User: One arginine on the target meets a leucine, a valine and an aspartate of my 85-residue minibinder. The target is citrate lyase holo-[acyl-carrier protein] synthase from Negativicutes.

Target sequence: MLNGIPVELPAMLAAREERASRQAAWLKEYARPLLSFTLNIPGPIKTSPDLRQGFEDGRVALEGRLRAAQLPCIVQMEVHNVTGDEALLAIDGDAAEIKRICTEIEEHHPLGRLFDLDVLAADGTKLSRPLPRRCLLCTEQAQVCARSRRHSVEELTAEIERLLTAYLS

Starting binder: SKLEDLLEDFIEKVLEGEDFDKYKEEVMDEVAEQFNEDNVKKMGKLLNQFKDMVDDENAHDGDIQEFIEYLYEVIEEFEEEAEQN

This is the structural model for those sequences.
């Protein structure tokens, strides 16, 4: 079950700004594609022991796939705050190949629906998925549901709790 | 209030993906009439951040809902500040 500390929107906005600032600094310094890993969790609780475990398992899967593809990570870091668990990696390799791997993890990992694996090319361009994410609860695209606010935070959180419980059991 | 009505229109249009600049200007004109420069700067930044979140292909459903509620809370804060002055 999710058990974490709720955060307010200003803290989340500050975390998003800090993430973007770090990405810009790393693009300038390393001139390599970046991989940004976060969990896509609606509502005020962005991390918990169960969510942290899901993040760690996602990191293991990601590292395994990158190693198998011979895509070396030249620098990486993690941030763990009440606003969520984050990783940033600079990778010596082709951005499109990295994005393909990220999309495959998101589509096939048992918790992949919760993973947000963003890839920025060395020029700062964010790469898009070939097919849009599916909504967690229905057959629509995730972005369409989010813009229409079709599902409540409570419904989305309950489904995430169900996924985590099934995964960790 | 008039400002709340303008904000509602802005939110609806951003969610539809239309006319961001027009509806932002209408909100900002009203904020500038009623409130100080610090409030104008804060609201302008928030409206931009809202647009950016809505356009993010990985937007979180709950975060958009919470952002909308926060925008109305910020207006209440501006009104409370204005009452003290």
């Amino acid at each position: 079950m999710l058990n974490g500390i709720p955060v307010e929107l200003p803290a989340m906005l500050a975390a998003r700004e800090e993430r973007a600032s770090r990405q810009a600094a790393w693009l300038k310094e390393y001139a390599r594609p970046l991989l940004s890993f976060t969990l896509n969790i609606p509502g005020p609780i962005k991390t918990s022991p169960d969510l942290r475990q899901g993040f760690e398992d996602g990191r293991v899967a990601l590292e395994g796939r990158l190693r198998a593809a011979q895509l070396p990570c030249i620098v990486q870091m993690e941030v763990h705050n009440v606003t969520g668990d984050e990783a940033l990696l600079a990778i010596d390799g082709d951005a499109a190949e990295i994005k393909r791997i990220c999309t495959e993890i998101e589509e096939h990992h048992p918790l992949g629906r919760l993973f947000d694996l963003d890839v920025l090319a060395a020029d700062g361009t964010k790469l898009s998925r070939p097919l849009p994410r599916r909504c967690l609860l229905c057959t629509e695209q995730a972005q369409v549901c989010a813009r229409s606010r079709r599902h409540s935070v409570e419904e989305l959180t309950a489904e995430i709790e169900r996924l985590l419980t099934a995964y960790l059991s | 209030s008039k400002l709340e009505d303008l904000l509602e229109d802005f939110i609806e249009k951003v969610l539809e993906g239309e006319d961001f600049d027009k509806y932002k200007e209408e909100v900002m004109d009203e904020v500038a009439e009623q409130f100080n420069e610090d409030n104008v700067k804060k609201m302008g930044k928030l409206l931009n951040q809202f647009k950016d979140m809505v356009d993010d292909e990985n937007a979180h459903d709950g975060d958009i809902q919470e952002f909308i509620e926060y925008l109305y809370e910020v207006i209440e804060e501006f009104e409370e500040e204005a009452e003290q002055n």

What surrounds that arginine?

Reply: That is target R147. The site also includes the target's nonpolar L9, M12 and L13, a loop from N40 to K46, and acidic D116 and D118. The binder mainly uses helices 3 and 4 and the loop between them. All structures and binding effects here are computed predictions, with no experimental measurements behind them.

User: The start is the current lead. Its F67 rests on target L9 and L13, and its I68 on target R149. If I introduce F67G+I68Y, what happens to binding?

Reply: Predicted binding decreases sharply. No reliable pose emerges, so the new contacts are unknown. Glycine probably uncovers the leucines and loosens helix 4, though the tyrosine may contribute.

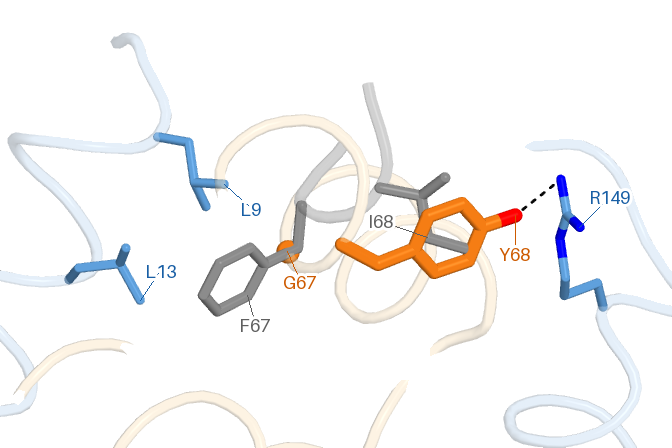
F67G+I68Y near target L9, L13 and R149, with old side chains gray, new ones orange and target residues blue. Each close-up shows one of several predicted models, with close polar atoms joined by dashes; the text counts only contacts that most of the models share.

User: Binder E66 lies against target G43, and F67 against those leucines. How would binding shift with E66Y+F67Y?

Reply: It is predicted to weaken. Y66 hydrogen-bonds to the target's V7 backbone and touches L9 and P44, while Y67 keeps both leucines. Binder Q65 stops packing against target R149. A hydroxyl beside the leucines may be costly, but neither mutation is isolated.

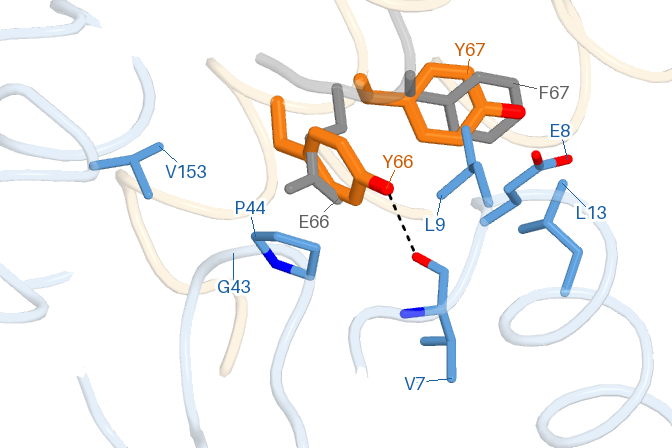
E66Y+F67Y beside target V7, L9, L13 and P44.

User: Binder E57 sits against target S128, and E66 against target G43. How does E57Q+E66V affect the thermodynamic favourability of binding?

Reply: It is essentially unaffected in the model, so the start stays. Q57 grazes target S128 and Q143, and V66 grazes target V153, suggesting that neither glutamate contributes much.

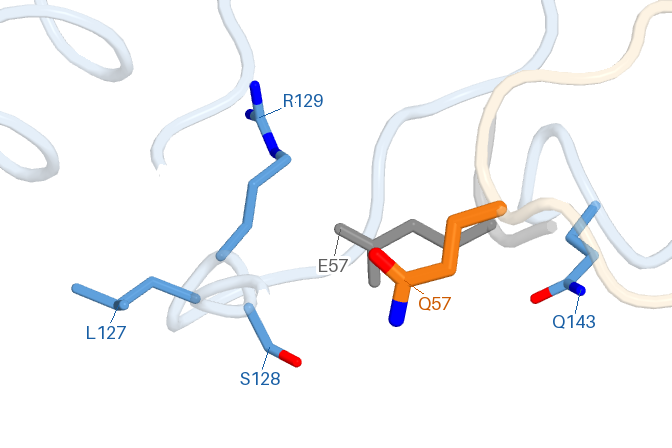
E57Q beside target S128, R129 and Q143.

User: Binder D56 forms a salt bridge with target R16, next to E57 on target S128. Is D56Y+E57N predicted to strengthen or weaken binding?

Reply: Predicted to weaken it greatly, leaving no dependable pose to inspect. One possibility is that the binder's loop cannot accommodate a bulky ring here.

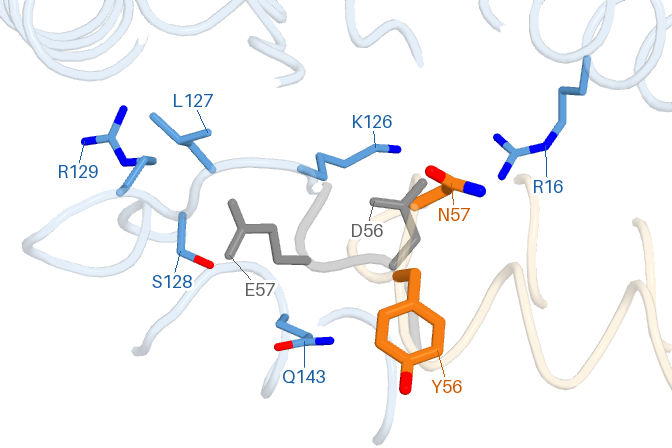
D56Y+E57N laid onto the current lead's pose, near target R16, K126 and S128.

User: Binder D61 contacts target A146 and L156, while E66 meets target G43. What happens with D61G+E66W?

Reply: Predicted binding increases greatly, and this candidate becomes the current lead. W66 spreads across target E8, L9, M12, G43 and P44. G61 only brushes target A146 and R149, while binder H60 reaches target L156 and Q65 trades packing for a hydrogen bond with R149. The broad indole plausibly covers nonpolar surface, and glycine removes a charge from greasy surroundings. Either or both could explain the gain.

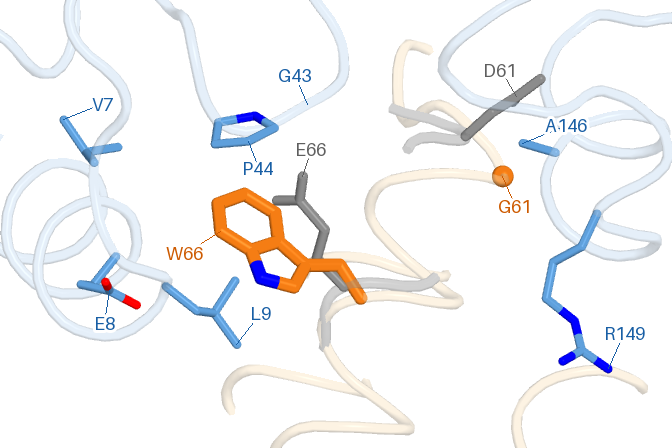
D61G+E66W with target L9, G43, P44 and A146.

User: Binder D55 pairs with target R147, and H60 hydrogen-bonds to target N40 while touching P42 and L156. How would binding shift with D55Q+H60L?

Reply: It is not expected to shift much. Q55 loses the salt bridge but keeps its backbone bond to target Q143, and L60 nestles against target N40, I41 and P42. That packing, with a new bridge from binder D56 to target K126, may offset the lost polar contacts.

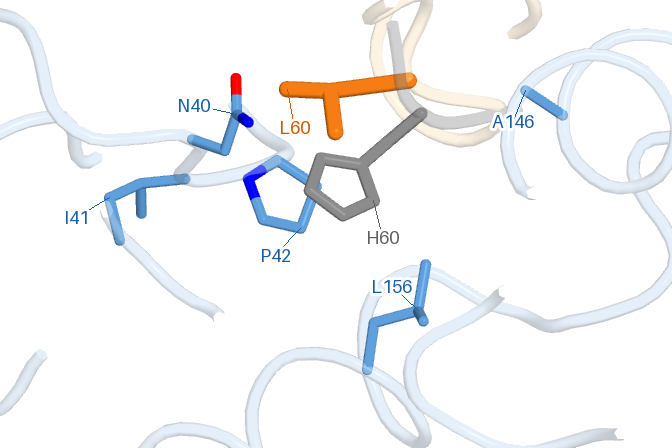
H60L against target N40, I41 and P42.

User: Binder V54 leans on target R147, and W66 covers the patch around target L9 and P44. How does V54T+W66Y affect favourability?

Reply: Computed favourability goes down. T54 keeps its backbone bonds to target Q143 and R147 but loses the packing, and Y66 holds only target L9. The smaller ring probably covers too little, although threonine may share the cost.

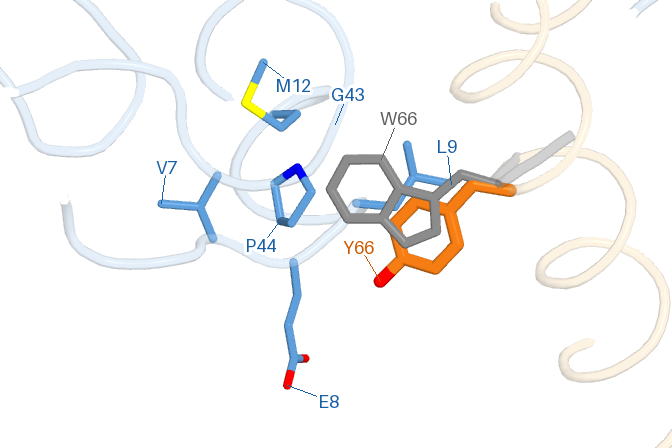
W66Y among target L9, M12, G43 and P44.

User: Binder G17 skims target R147, and D56 bridges to target R16 while close to the like-charged target D116. Does G17E+D56Q strengthen or weaken binding?

Reply: Neither; predicted binding stays about the same. The binder's new glutamate pairs with R147, while Q56 only brushes target R16 and Q143. Binder N58 loses its bond to target R133 and shifts its packing from D116 to target N40. Gains and losses may cancel.

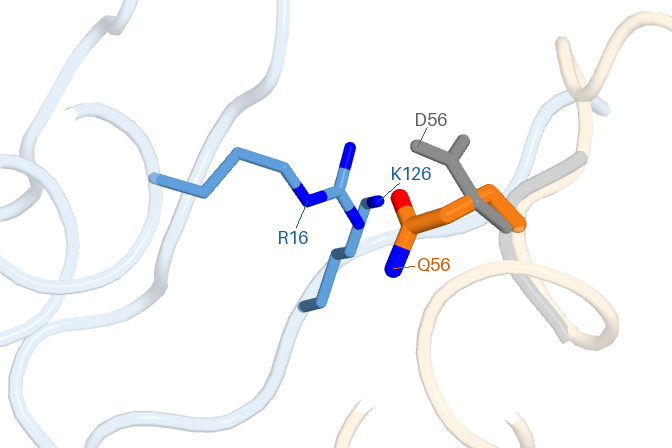
D56Q near target R16 and K126.

User: Binder D63 touches target P42, bonds to the G43 backbone and pairs with K46. Binder Q65 hydrogen-bonds to target R149. What happens if I introduce D63L+Q65K?

Reply: Predicted binding decreases steeply. L63 leaves that loop for target M12, which binder W66 no longer touches, and K65 lies against R149. Leucine cannot replace the carboxylate's polar contacts, and lysine beside arginine may add repulsion.

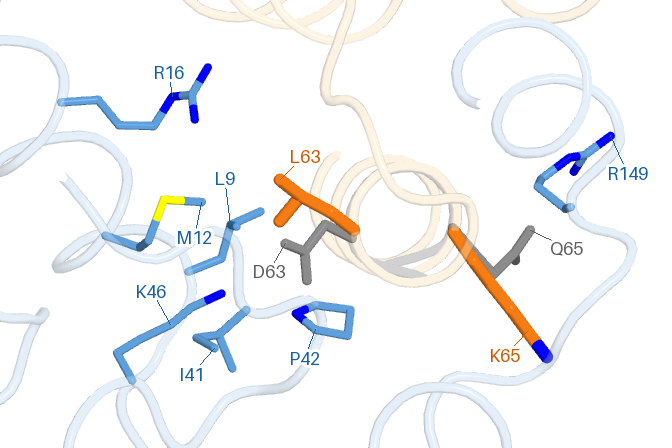
D63L+Q65K with target M12, P42, K46 and R149.

User: Binder K45 pairs with target E17, and E57 now grazes target R129, A142 and Q143. How would binding shift with K45E+E57N?

Reply: It would likely weaken, by the prediction. E45 has no lasting partner, N57 just brushes Q143, and binder V54 and D55 lose their side-chain contacts with target R147. Reversing the charge opposite a glutamate may push helix 3 out of position.

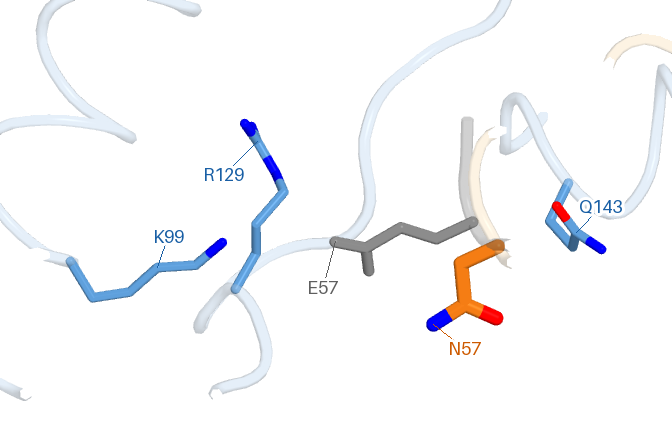
E57N near target K99, R129 and Q143.

User: Binder L15 rests on target R147, and D63 holds target P42, G43 and K46. How does L15M+D63F affect favourability?

Reply: It goes far down in the model. M15 still meets R147, but F63 turns to target L9, M12 and R16. As with leucine, new packing seems a poor substitute for the aspartate's salt bridge and hydrogen bond.

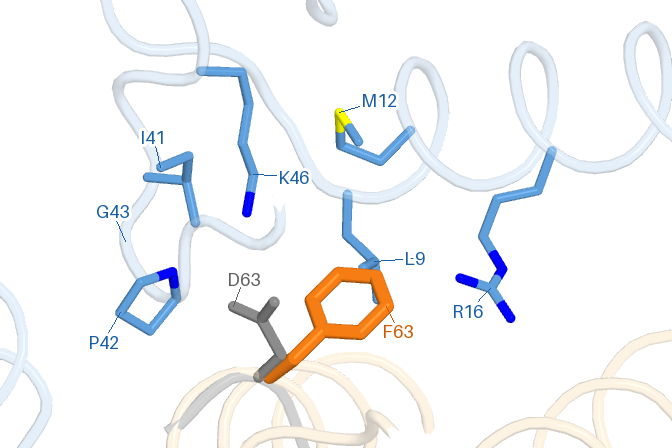
D63F among target L9, M12, R16 and K46.

User: Binder V54 contacts target R147, and A59 lightly meets target A142 and A146. Is V54Q+A59Y predicted to strengthen or weaken binding?

Reply: Neither; the prediction hardly moves. Q54 retains the backbone bonds and adds a hydrogen bond to R147, and Y59 settles on A146. These may balance the binder loop's lost bonds to target R16, R133 and the N40 backbone.

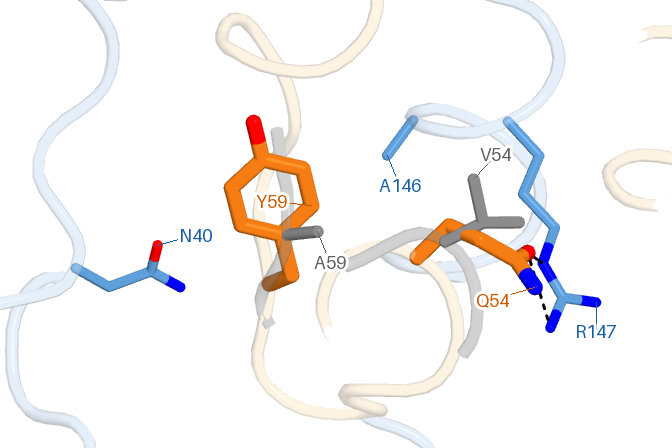
V54Q+A59Y beside target N40, A146 and R147.

User: Binder D56 pairs with target R16, and F67 spans target L9 and L13. What happens with D56S+F67M?

Reply: Modelled binding decreases. S56 only grazes target Q143, and M67 reaches L13 alone, although binder E57 gains contact with target R129. A flexible methionine probably spans the leucines less well than a ring, and the lost bridge could also matter.

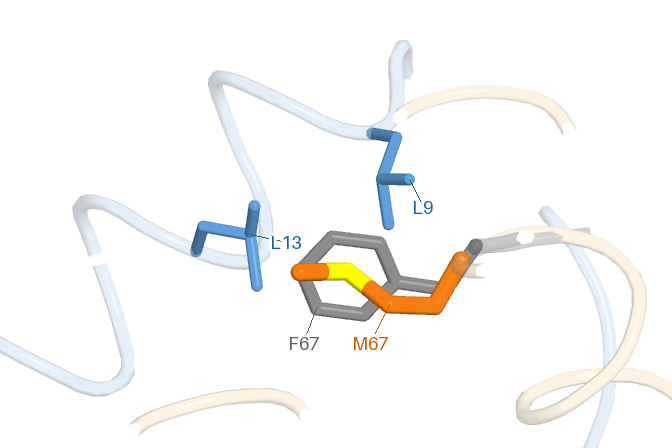
F67M against target L9 and L13.

User: Binder H60 bonds to target N40 and touches P42 and L156, while binder E69 has no regular partner. How would binding shift with H60N+E69D?

Reply: It is predicted to strengthen, making this candidate the current lead, with G61 and W66 retained. N60 hydrogen-bonds to N40 and rests on P42, and D69 stays unpartnered. Binder M53 gains target M12 and R16, and the D56 backbone bonds to target Q143. The smaller amide may let the loop settle better, but an indirect effect of D69 remains possible.

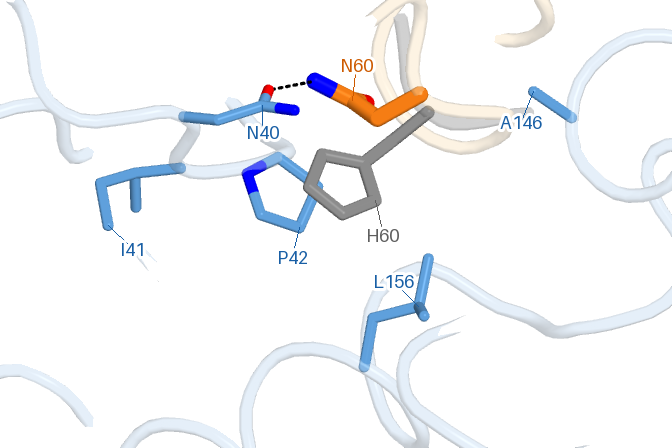
H60N beside target N40, P42 and L156.

User: Binder L15 touches target R147, and N58 hydrogen-bonds to target D116 and R133. How does L15F+N58L affect favourability?

Reply: Predicted favourability goes down. F15 stays on R147, though binder V54 loses its hold there. L58 keeps a backbone bond to target N40 but presses against target D116 and D118 without side-chain hydrogen bonds. Covering carboxylates with a nonpolar group is probably costly.

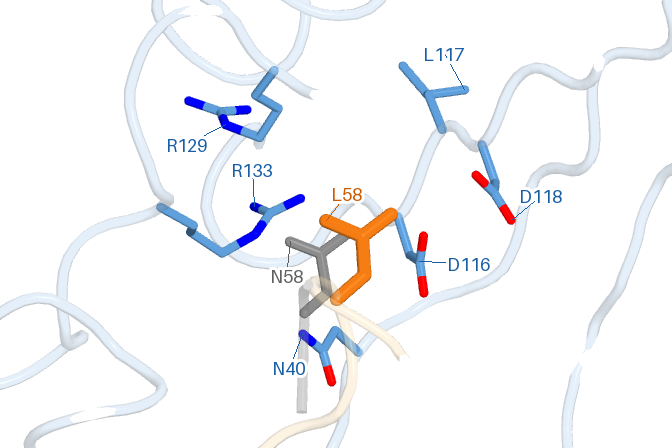
N58L among target N40, D116, D118 and R133.

User: Binder M53 lies on target M12 and R16, and the D56 backbone bonds to target Q143. Does M53I+D56S strengthen or weaken binding?

Reply: Neither; computed binding is about level. I53 keeps R16, S56 keeps the backbone bond, and binder E57 gains a hydrogen bond to target S128. Serine seems tolerated, which points toward F67M as the trouble in D56S+F67M, though the backgrounds differ.

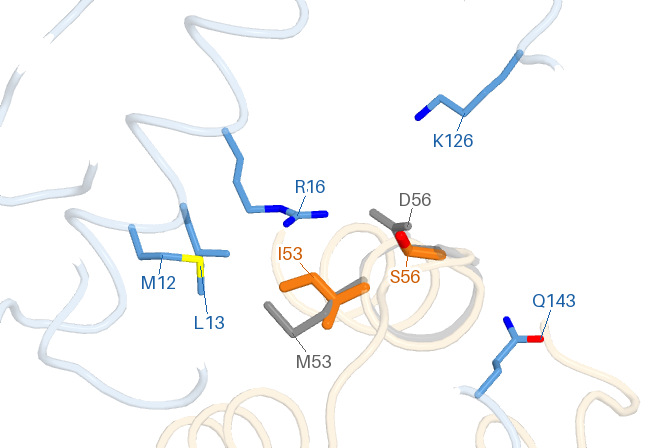
M53I+D56S near target M12, R16 and Q143.

User: Binder N58 links target D116 and R133, and Y70 covers target L9 and P10. What happens if I introduce N58A+Y70V?

Reply: Predicted binding decreases. A58 retains just the backbone bond to target N40, and V70 touches only L9. Both replacements of N58 remove its side-chain hydrogen bonds, suggesting that these matter, though losing P10 may also hurt.

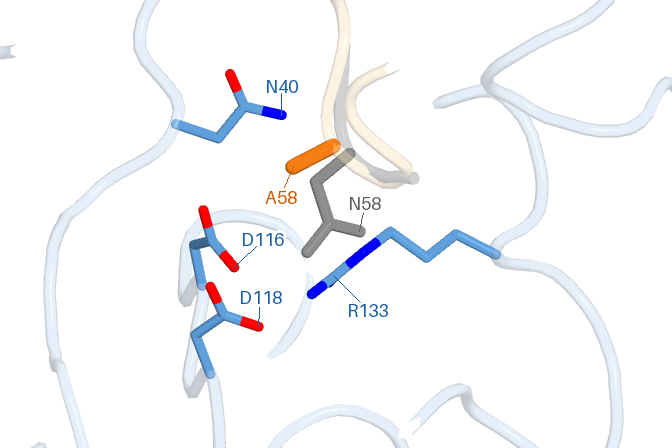
N58A with target N40, D116 and R133.

User: Binder Q65 and I68 both lie against target R149, with Q65 also hydrogen-bonding to it. How would binding shift with Q65F+I68E?

Reply: The model expects little shift. F65 rests on R149 and E68 forms a salt bridge with it. These may compensate for the lost hydrogen bond, and for binder I64 leaving R149 and Q49 leaving target L13.

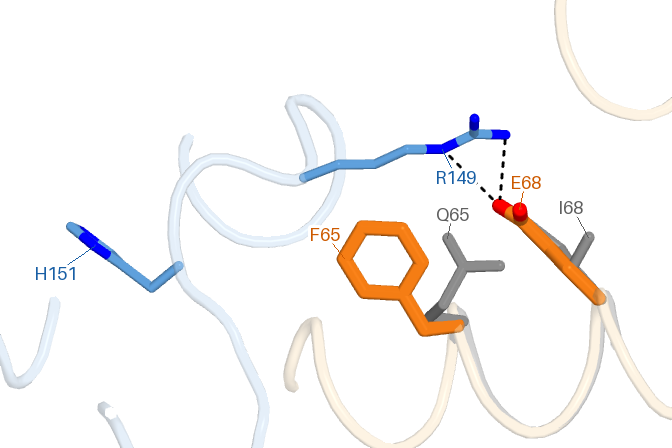
Q65F+I68E beside target R149 and H151.

User: Which candidate ranks highest overall?

Reply: The one carrying H60N+D61G+E66W+E69D. It has a confidently modelled interface and is predicted to bind far better than the start.

Its sequence: SKLEDLLEDFIEKVLEGEDFDKYKEEVMDEVAEQFNEDNVKKMGKLLNQFKDMVDDENANGGDIQWFIDYLYEVIEEFEEEAEQN

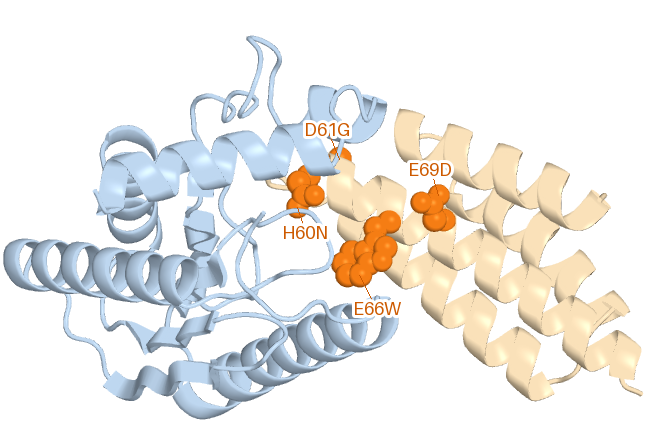
The whole final complex, with the target pale blue, the binder pale orange and side chains that differ from the start as orange spheres.

User: What does this target want from a binder?

Reply: Mutations come in pairs here, so individual roles are inferred. The predictions favor aromatic side chains around target L9: a broad W66 reaching target M12 and P44, F67 spanning to target L13, and probably Y70 over target P10.

They also favor short polar side chains with matched partners: D63 for target G43 and K46, N58 for target D116 and R133, and N60 for target N40, followed by a small, uncharged G61. Binder K45 supplies a positive charge opposite target E17.

Binder positions 53 to 56, 59, 65 and 68 accept some substitutions, but extra salt bridges to target R147 or R149 bring no clear predicted gain. The predictions disfavor candidates with nonpolar residues at binder 58 or 63, an acid at 45, a bulky ring at 56, tyrosine in place of W66, or glycine, methionine or tyrosine in place of F67.